# Mutating a minibinder against a DUF2787 protein

The target was a DUF2787 domain-containing protein from Gammaproteobacteria.

Target sequence: MNININDLPLPVTSKLTDIIKDALKGKDLNGKTSVTLNFRDPDYSAETGGYHPVEIMLKRKGDDWYFQYITDFCYVGIGPYAELVKDLDFDFGAGVFQTQYGYYRIEEASDIYPVWEQNFCFHKTKGSIYTCKVSV

Starting binder: MRIPSDKMTKEELEELIEELEEIAEVLKEIIEELEQQLEDMGEDPDVDKEDIDEAMRMYNDVTRLYIQNMPQELATRHMLAELQ

Here is the predicted structure of the unmutated complex.
Amino acid sequence: MNININDLPLPVTSKLTDIIKDALKGKDLNGKTSVTLNFRDPDYSAETGGYHPVEIMLKRKGDDWYFQYITDFCYVGIGPYAELVKDLDFDFGAGVFQTQYGYYRIEEASDIYPVWEQNFCFHKTKGSIYTCKVSV
Amino acid sequence: MRIPSDKMTKEELEELIEELEEIAEVLKEIIEELEQQLEDMGEDPDVDKEDIDEAMRMYNDVTRLYIQNMPQELATRHMLAELQ
């Protein structure tokens, strides 16, 4: 599997692409044009907190796979009424960065993205916090 | 932390940006210190797992504060730009 990160508007690193390749190892992607990875902390809840769920989607173009979006979610609300909503959305397909404050050009996430990526990758690899579910 | 508003003056928006930048600088320093601490703890076989877990939670908490702070600064800068 080849994930092409050339010309992306954010500094995606091999730390993230290596995590994705490892999670997709042994999966049959023949004939598939998209793949979605859902990383979850099994202990994350509105009541106790924890590590935010993350969804990453890739689409195939020719022989290469390209990021479509990276989405970080959080609970908002109280108790049984808490809802899981987007906290940060890096939408490479649309060129948009979404926060609770609105929508921005994705390049405006240049200061936020590296800190987000390093934290996620650390907890996936060194922390062993996340489990991953793959959908095609 | 103040939420940026279209009722704020240019001077108030500029002050909020300065505040958020100062907070961001402090948080980034703490993040870097926690990253170094976690790396050192990972190399030390005598470190208690509970101490590693606590440092990891603190690293996540401080990173989340930074991630909350920077979208607020971005929104404030857009509001300031509309007054100019």

All structures and binding effects described here were computed, not measured.

## Round 1: N60Y+R64M+Y66E+Q72E

N60Y+R64M+Y66E+Q72E, all in the binder's second helix, gave a far poorer predicted binder with no reliable pose. The original residues had contacted target Y51, H52, V115 and Y101, and binder R64 had formed salt bridges with target D72 and D87. No single mutation could be blamed.

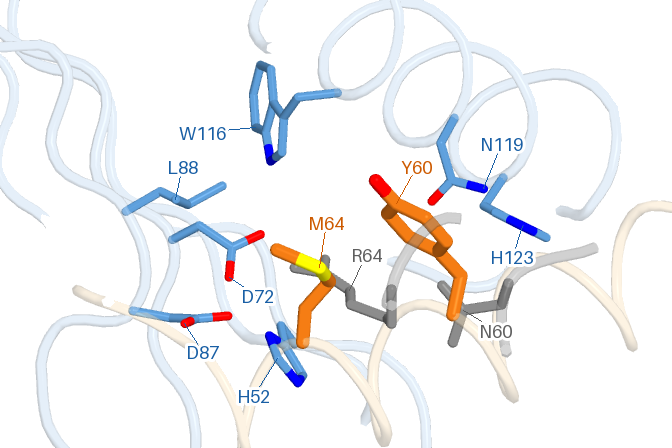
R64M and N60Y overlaid on the parent pose near target H52, D72 and D87, with old side chains gray, new ones orange and target residues blue. Only one of the repeated predictions is pictured each time, with dashes for its possible hydrogen bonds; some don't hold up in repeat predictions, and the text doesn't count them.

## Round 2: P4L+E50G

With P4L+E50G the modelled interaction got stronger, and the variant became the parent sequence. In the binder's N-terminal loop, leucine lay against target Y101 as proline had, perhaps fitting the ring more flexibly. Position 50, in the second helix, made no lasting contact either way, so the cause remained unclear.

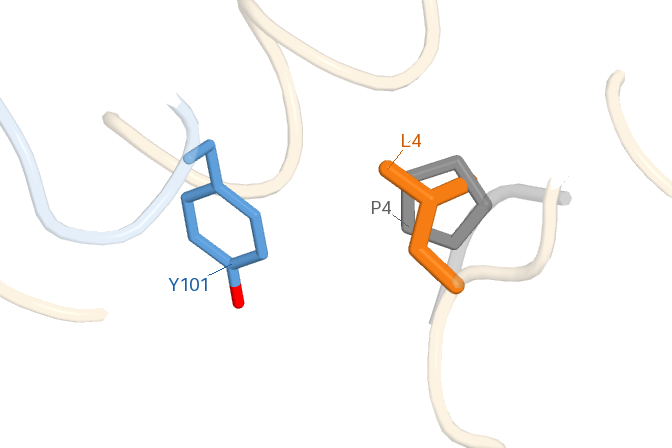
P4L beside target Y101.

## Round 3: R64N+Q68Y

R64N+Q68Y left predicted binding about level, and the parent sequence stayed. Asparagine gave up both salt bridges and only grazed target H52, while position 68 traded a faint contact with target D87 for one with Q100. The salt bridges therefore looked dispensable.

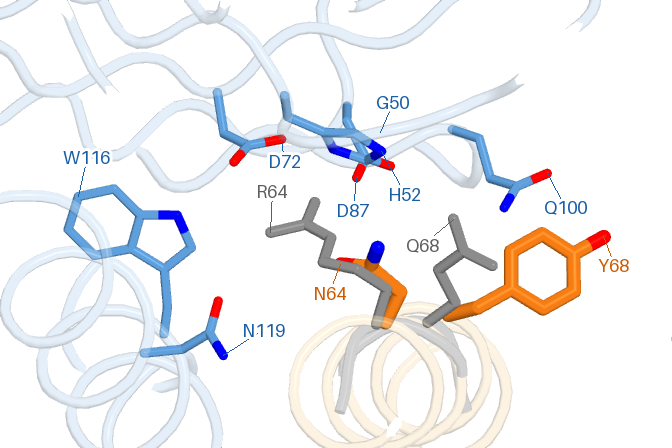
R64N and Q68Y near target H52, D72, D87 and Q100.

## Round 4: E35S+N60W

E35S+N60W made the modelled interaction much weaker, leaving no dependable pose. Binder E35, in the first helix, had only brushed target Q118, whereas N60 had hydrogen-bonded to the backbone of target G50 and rested against Y51 and H123. Tryptophan may have been too bulky there, although it was not tested alone.

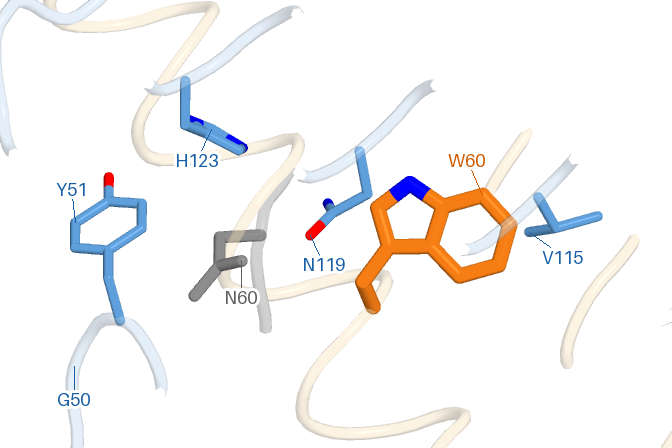
N60W overlaid on the parent pose near target G50, Y51 and H123.

## Round 5: R64A+H78M

R64A+H78M was a poorer predicted binder. Alanine lost arginine's contacts with target H52, D72 and D87. Methionine, late in the second helix, still met target Y104 but lacked histidine's hydrogen bond to E108. Either loss could have mattered.

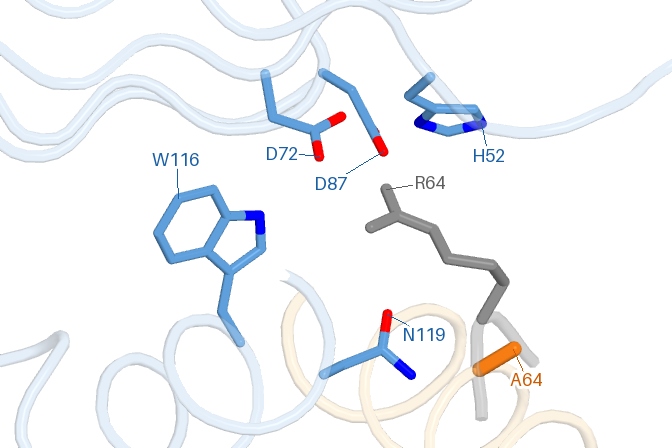
R64A near target H52, D72 and D87.

## Round 6: N60Y+T63N

N60Y+T63N produced a better predicted binder and was carried forward. Tyrosine kept the packing against target Y51 and H123, added N119, and hydrogen-bonded to the backbone of H52 instead of G50. Binder position 63 stayed against target N119. The larger ring plausibly filled this partly aromatic site better, though T63N may have contributed. N60Y had also appeared in round 1, showing how much accompanying mutations could matter.

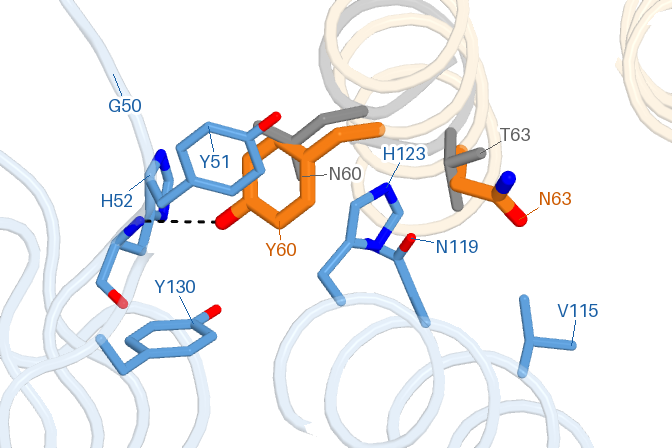
N60Y and T63N among target Y51, H52, N119 and H123.

## Round 7: R57F+R64H+I67M+A75M

The modelled interaction became far weaker with R57F+R64H+I67M+A75M. Histidine still touched target H52 but lost the hydrogen bond and both salt bridges. Binder F57 remained on target Y51, binder M67 on target V115 and W116, and binder M75 on target Y101, which lost its contact with the binder's L4. These shifts did not clearly explain so large a drop.

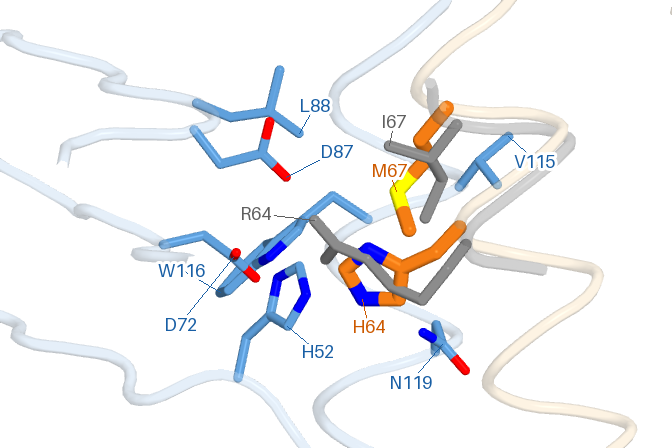
I67M and R64H near target H52, L88, V115 and W116.

## Round 8: E14K+E19D

E14K+E19D yielded a much poorer predicted binder that could not be placed reliably. Neither glutamate, both in the first helix, had made steady contact with the target, so the interface offered no explanation.

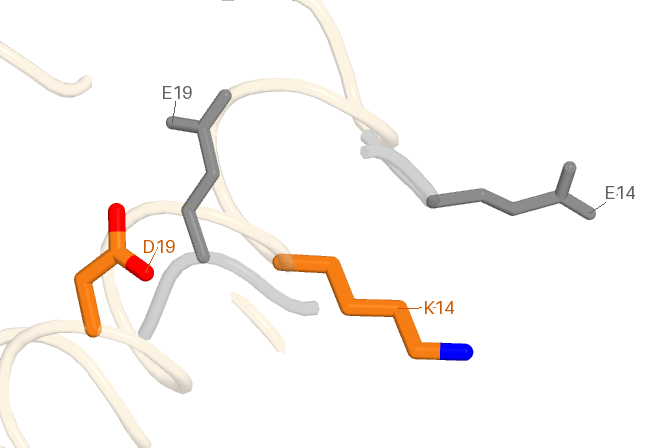
E14K and E19D overlaid on the parent pose, with no target residue close enough to draw.

## Round 9: M56Q+Y60R+I67T+H78G

M56Q+Y60R+I67T+H78G hardly changed the modelled interaction and was not kept. Glutamine retained target F122, arginine lay against target G50 and Y51, threonine met target L88, and glycine lost target Y104 and E108. New hydrogen bonds from binder Y59 and N63 to target N119 and V115 may have offset the reduced packing.

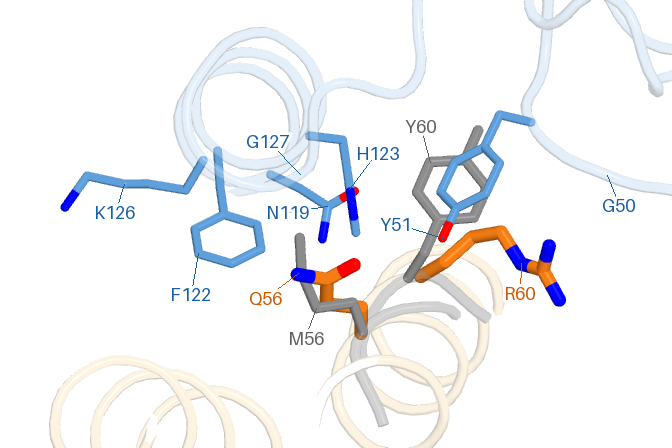
Y60R and M56Q near target G50, Y51 and F122.

## Round 10: I67Y+Q68Y

I67Y+Q68Y weakened the modelled interaction. Binder Y67 kept isoleucine's contacts with target V115, W116 and N119 and added L88, while binder Y68 gained a hydrogen bond to target D87. Despite the added contacts, a large ring with a polar tip may have suited the hydrophobic patch less well than isoleucine.

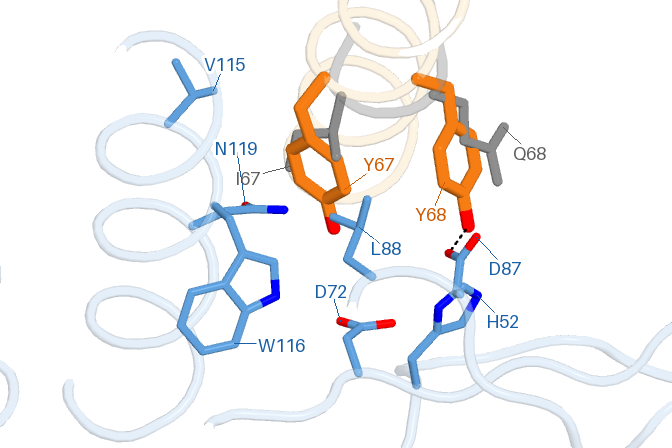
I67Y and Q68Y near target D87, L88, V115 and W116.

## Round 11: Y60V+Q68M+Q72N+L74F

Y60V+Q68M+Q72N+L74F was a far poorer predicted binder. Valine lost tyrosine's contact with target N119 and its hydrogen bond to the H52 backbone. Methionine found no steady partner, asparagine added a hydrogen bond to target Y101, and phenylalanine exchanged target F97 for I112. Shortening binder position 60 was a plausible but unproven cause.

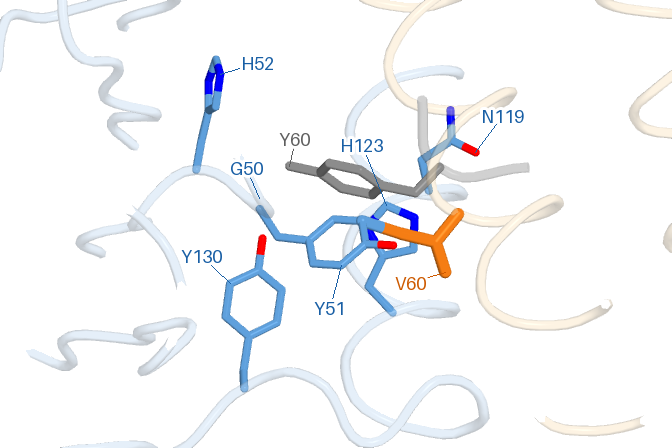
Y60V near target Y51, H52, N119 and H123.

## Round 12: L38Y+Q72H

After L38Y+Q72H, predicted binding was much the same, and the parent sequence stood. Position 38, in the first helix, still leaned on target F122, and position 72 on target Y101. Both aromatic partners apparently tolerated a ring without rewarding it.

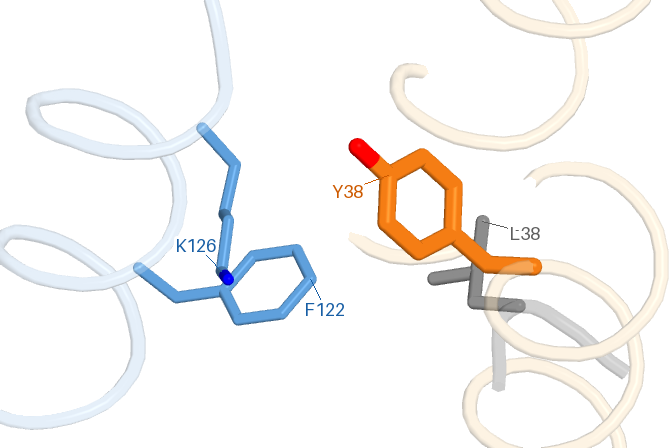
L38Y beside target F122 and K126.

## Round 13: R64H+Q72E

R64H+Q72E greatly weakened the modelled interaction, and no trustworthy pose emerged. The pair removed the arginine facing target D72 and D87 and put an acid where glutamine had met target Y101. Making the binder more negative may have been unfavorable against this acid-bearing surface, but neither mutation was tested alone.

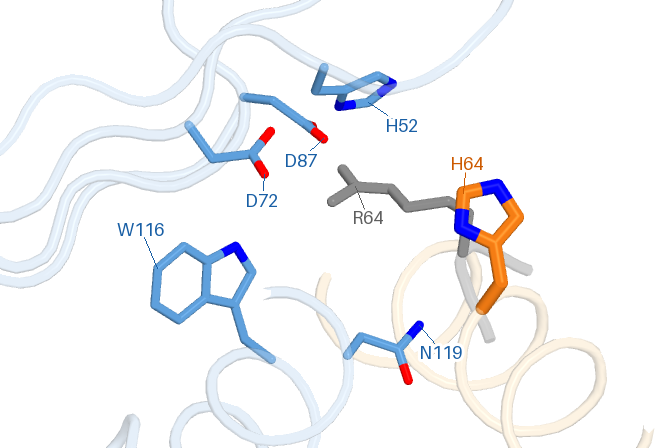
R64H near target H52, D72 and D87.

## Round 14: M56K+R64M

M56K+R64M was neither a better nor a poorer predicted binder and was set aside. Lysine gave up packing on target F122 and hydrogen-bonded to the backbone of target K126. Binder M64 only skimmed arginine's former partners, while binder Q68 gained a hydrogen bond to target D87, possibly compensating.

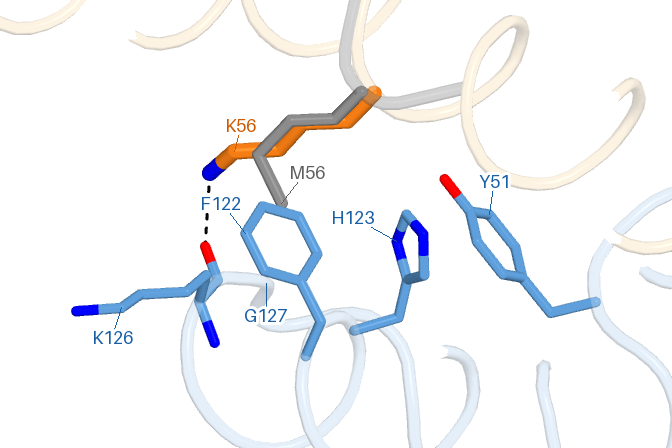
M56K near target F122, H123 and K126.

## Round 15: R64Q+I67M

The modelled interaction held steady with R64Q+I67M, which was not adopted. Glutamine lost the salt bridges, while methionine preserved isoleucine's packing against target V115, W116 and N119. This suggested that I67M by itself had not caused the drop in round 7.

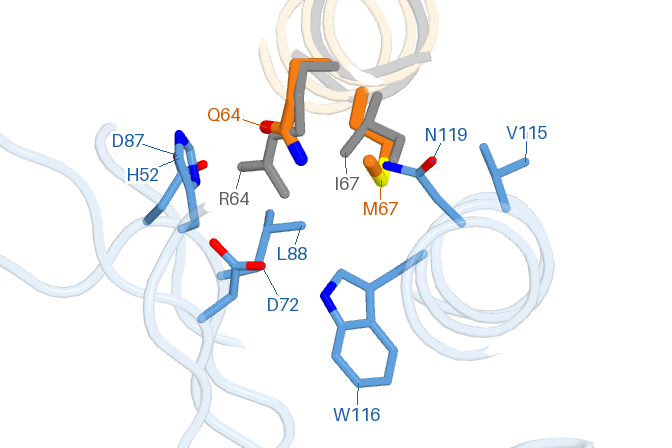
I67M and R64Q near target D72, D87, V115 and W116.

## Round 16: Y66N+Q68R

Y66N+Q68R gave a much poorer predicted binder whose placement was uncertain. Binder Y66 had covered target V115, and binder Q68 had lightly touched target H52 and D87. Replacing the ring with a small polar group may have cost hydrophobic packing, though arginine could also have been responsible.

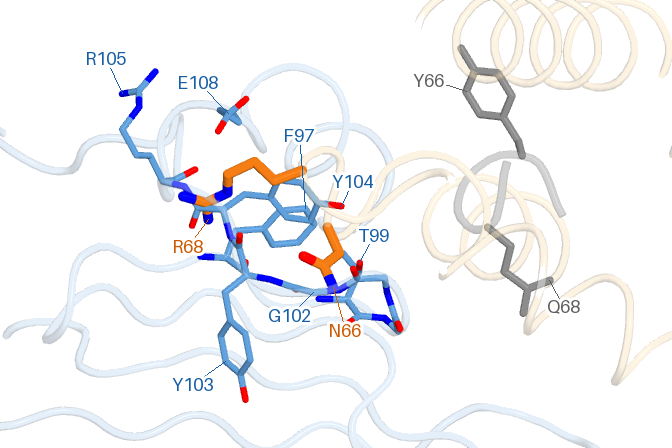
Q68R and Y66N overlaid on the parent pose, with target F97, Y101 and Y104 among the residues drawn.

## Round 17: I52V+R64M+Q68H+P71A

I52V+R64M+Q68H+P71A strengthened the modelled interaction and became the parent sequence. Binder M64 lost the salt bridges, but H68 packed against target D87 and hydrogen-bonded to it. Binder A71 kept target T99 and Y101 while losing I112, and position 52 still had no steady contact. Removing a proline may have steadied the second helix, and histidine may have taken over part of arginine's role, but their effects were not separated.

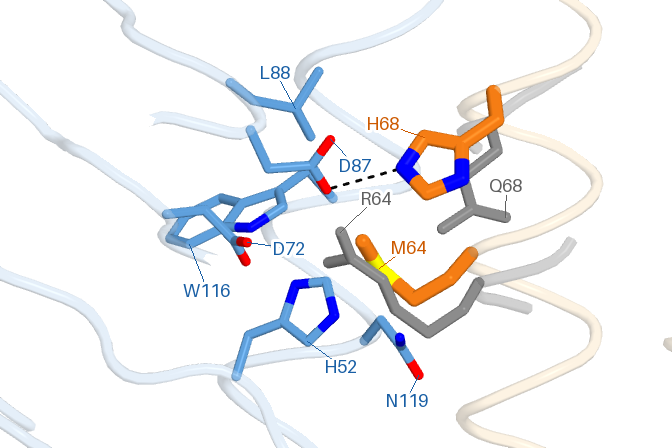
R64M and Q68H near target H52, D72 and D87.

## The final design

The round 17 variant was the best overall and a far better predicted binder than the start. It carried P4L+E50G+I52V+N60Y+T63N+R64M+Q68H+P71A.

Final binder: MRILSDKMTKEELEELIEELEEIAEVLKEIIEELEQQLEDMGEDPDVDKGDVDEAMRMYYDVNMLYIHNMAQELATRHMLAELQ

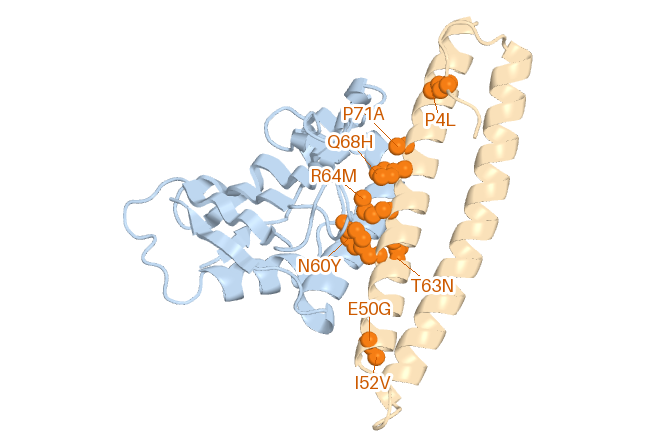
The final complex, with the target pale blue, the binder pale orange and the mutated side chains as orange spheres.

## What the target wanted from a binder

The predictions favored a largely hydrophobic and aromatic face on the binder's second helix. Binder Y66, I67 and M70 covered target L88, I112, V115 and W116. On one side, binder M56 and Y59 joined L38 around target F122. On the other, binder L4, A71, Q72 and A75 surrounded target Y101, while binder L74 and H78 met target Y104 and E108.

At binder position 60, the predictions favored tyrosine, introduced with N63, which both packed and reached the target backbone. Target D72 and D87 did not require a salt bridge: the best design combined methionine at binder position 64 with a hydrogen-bonding histidine at 68 and a helix-friendly alanine at 71.

The predictions disfavored every variant containing R64H or Q72E, as well as those with tryptophan or valine at 60, asparagine at 66 or tyrosine at 67, although each came with other mutations. Extra contacts did not guarantee stronger predicted binding, and mutations away from the interface, such as E14K+E19D, were not automatically safe.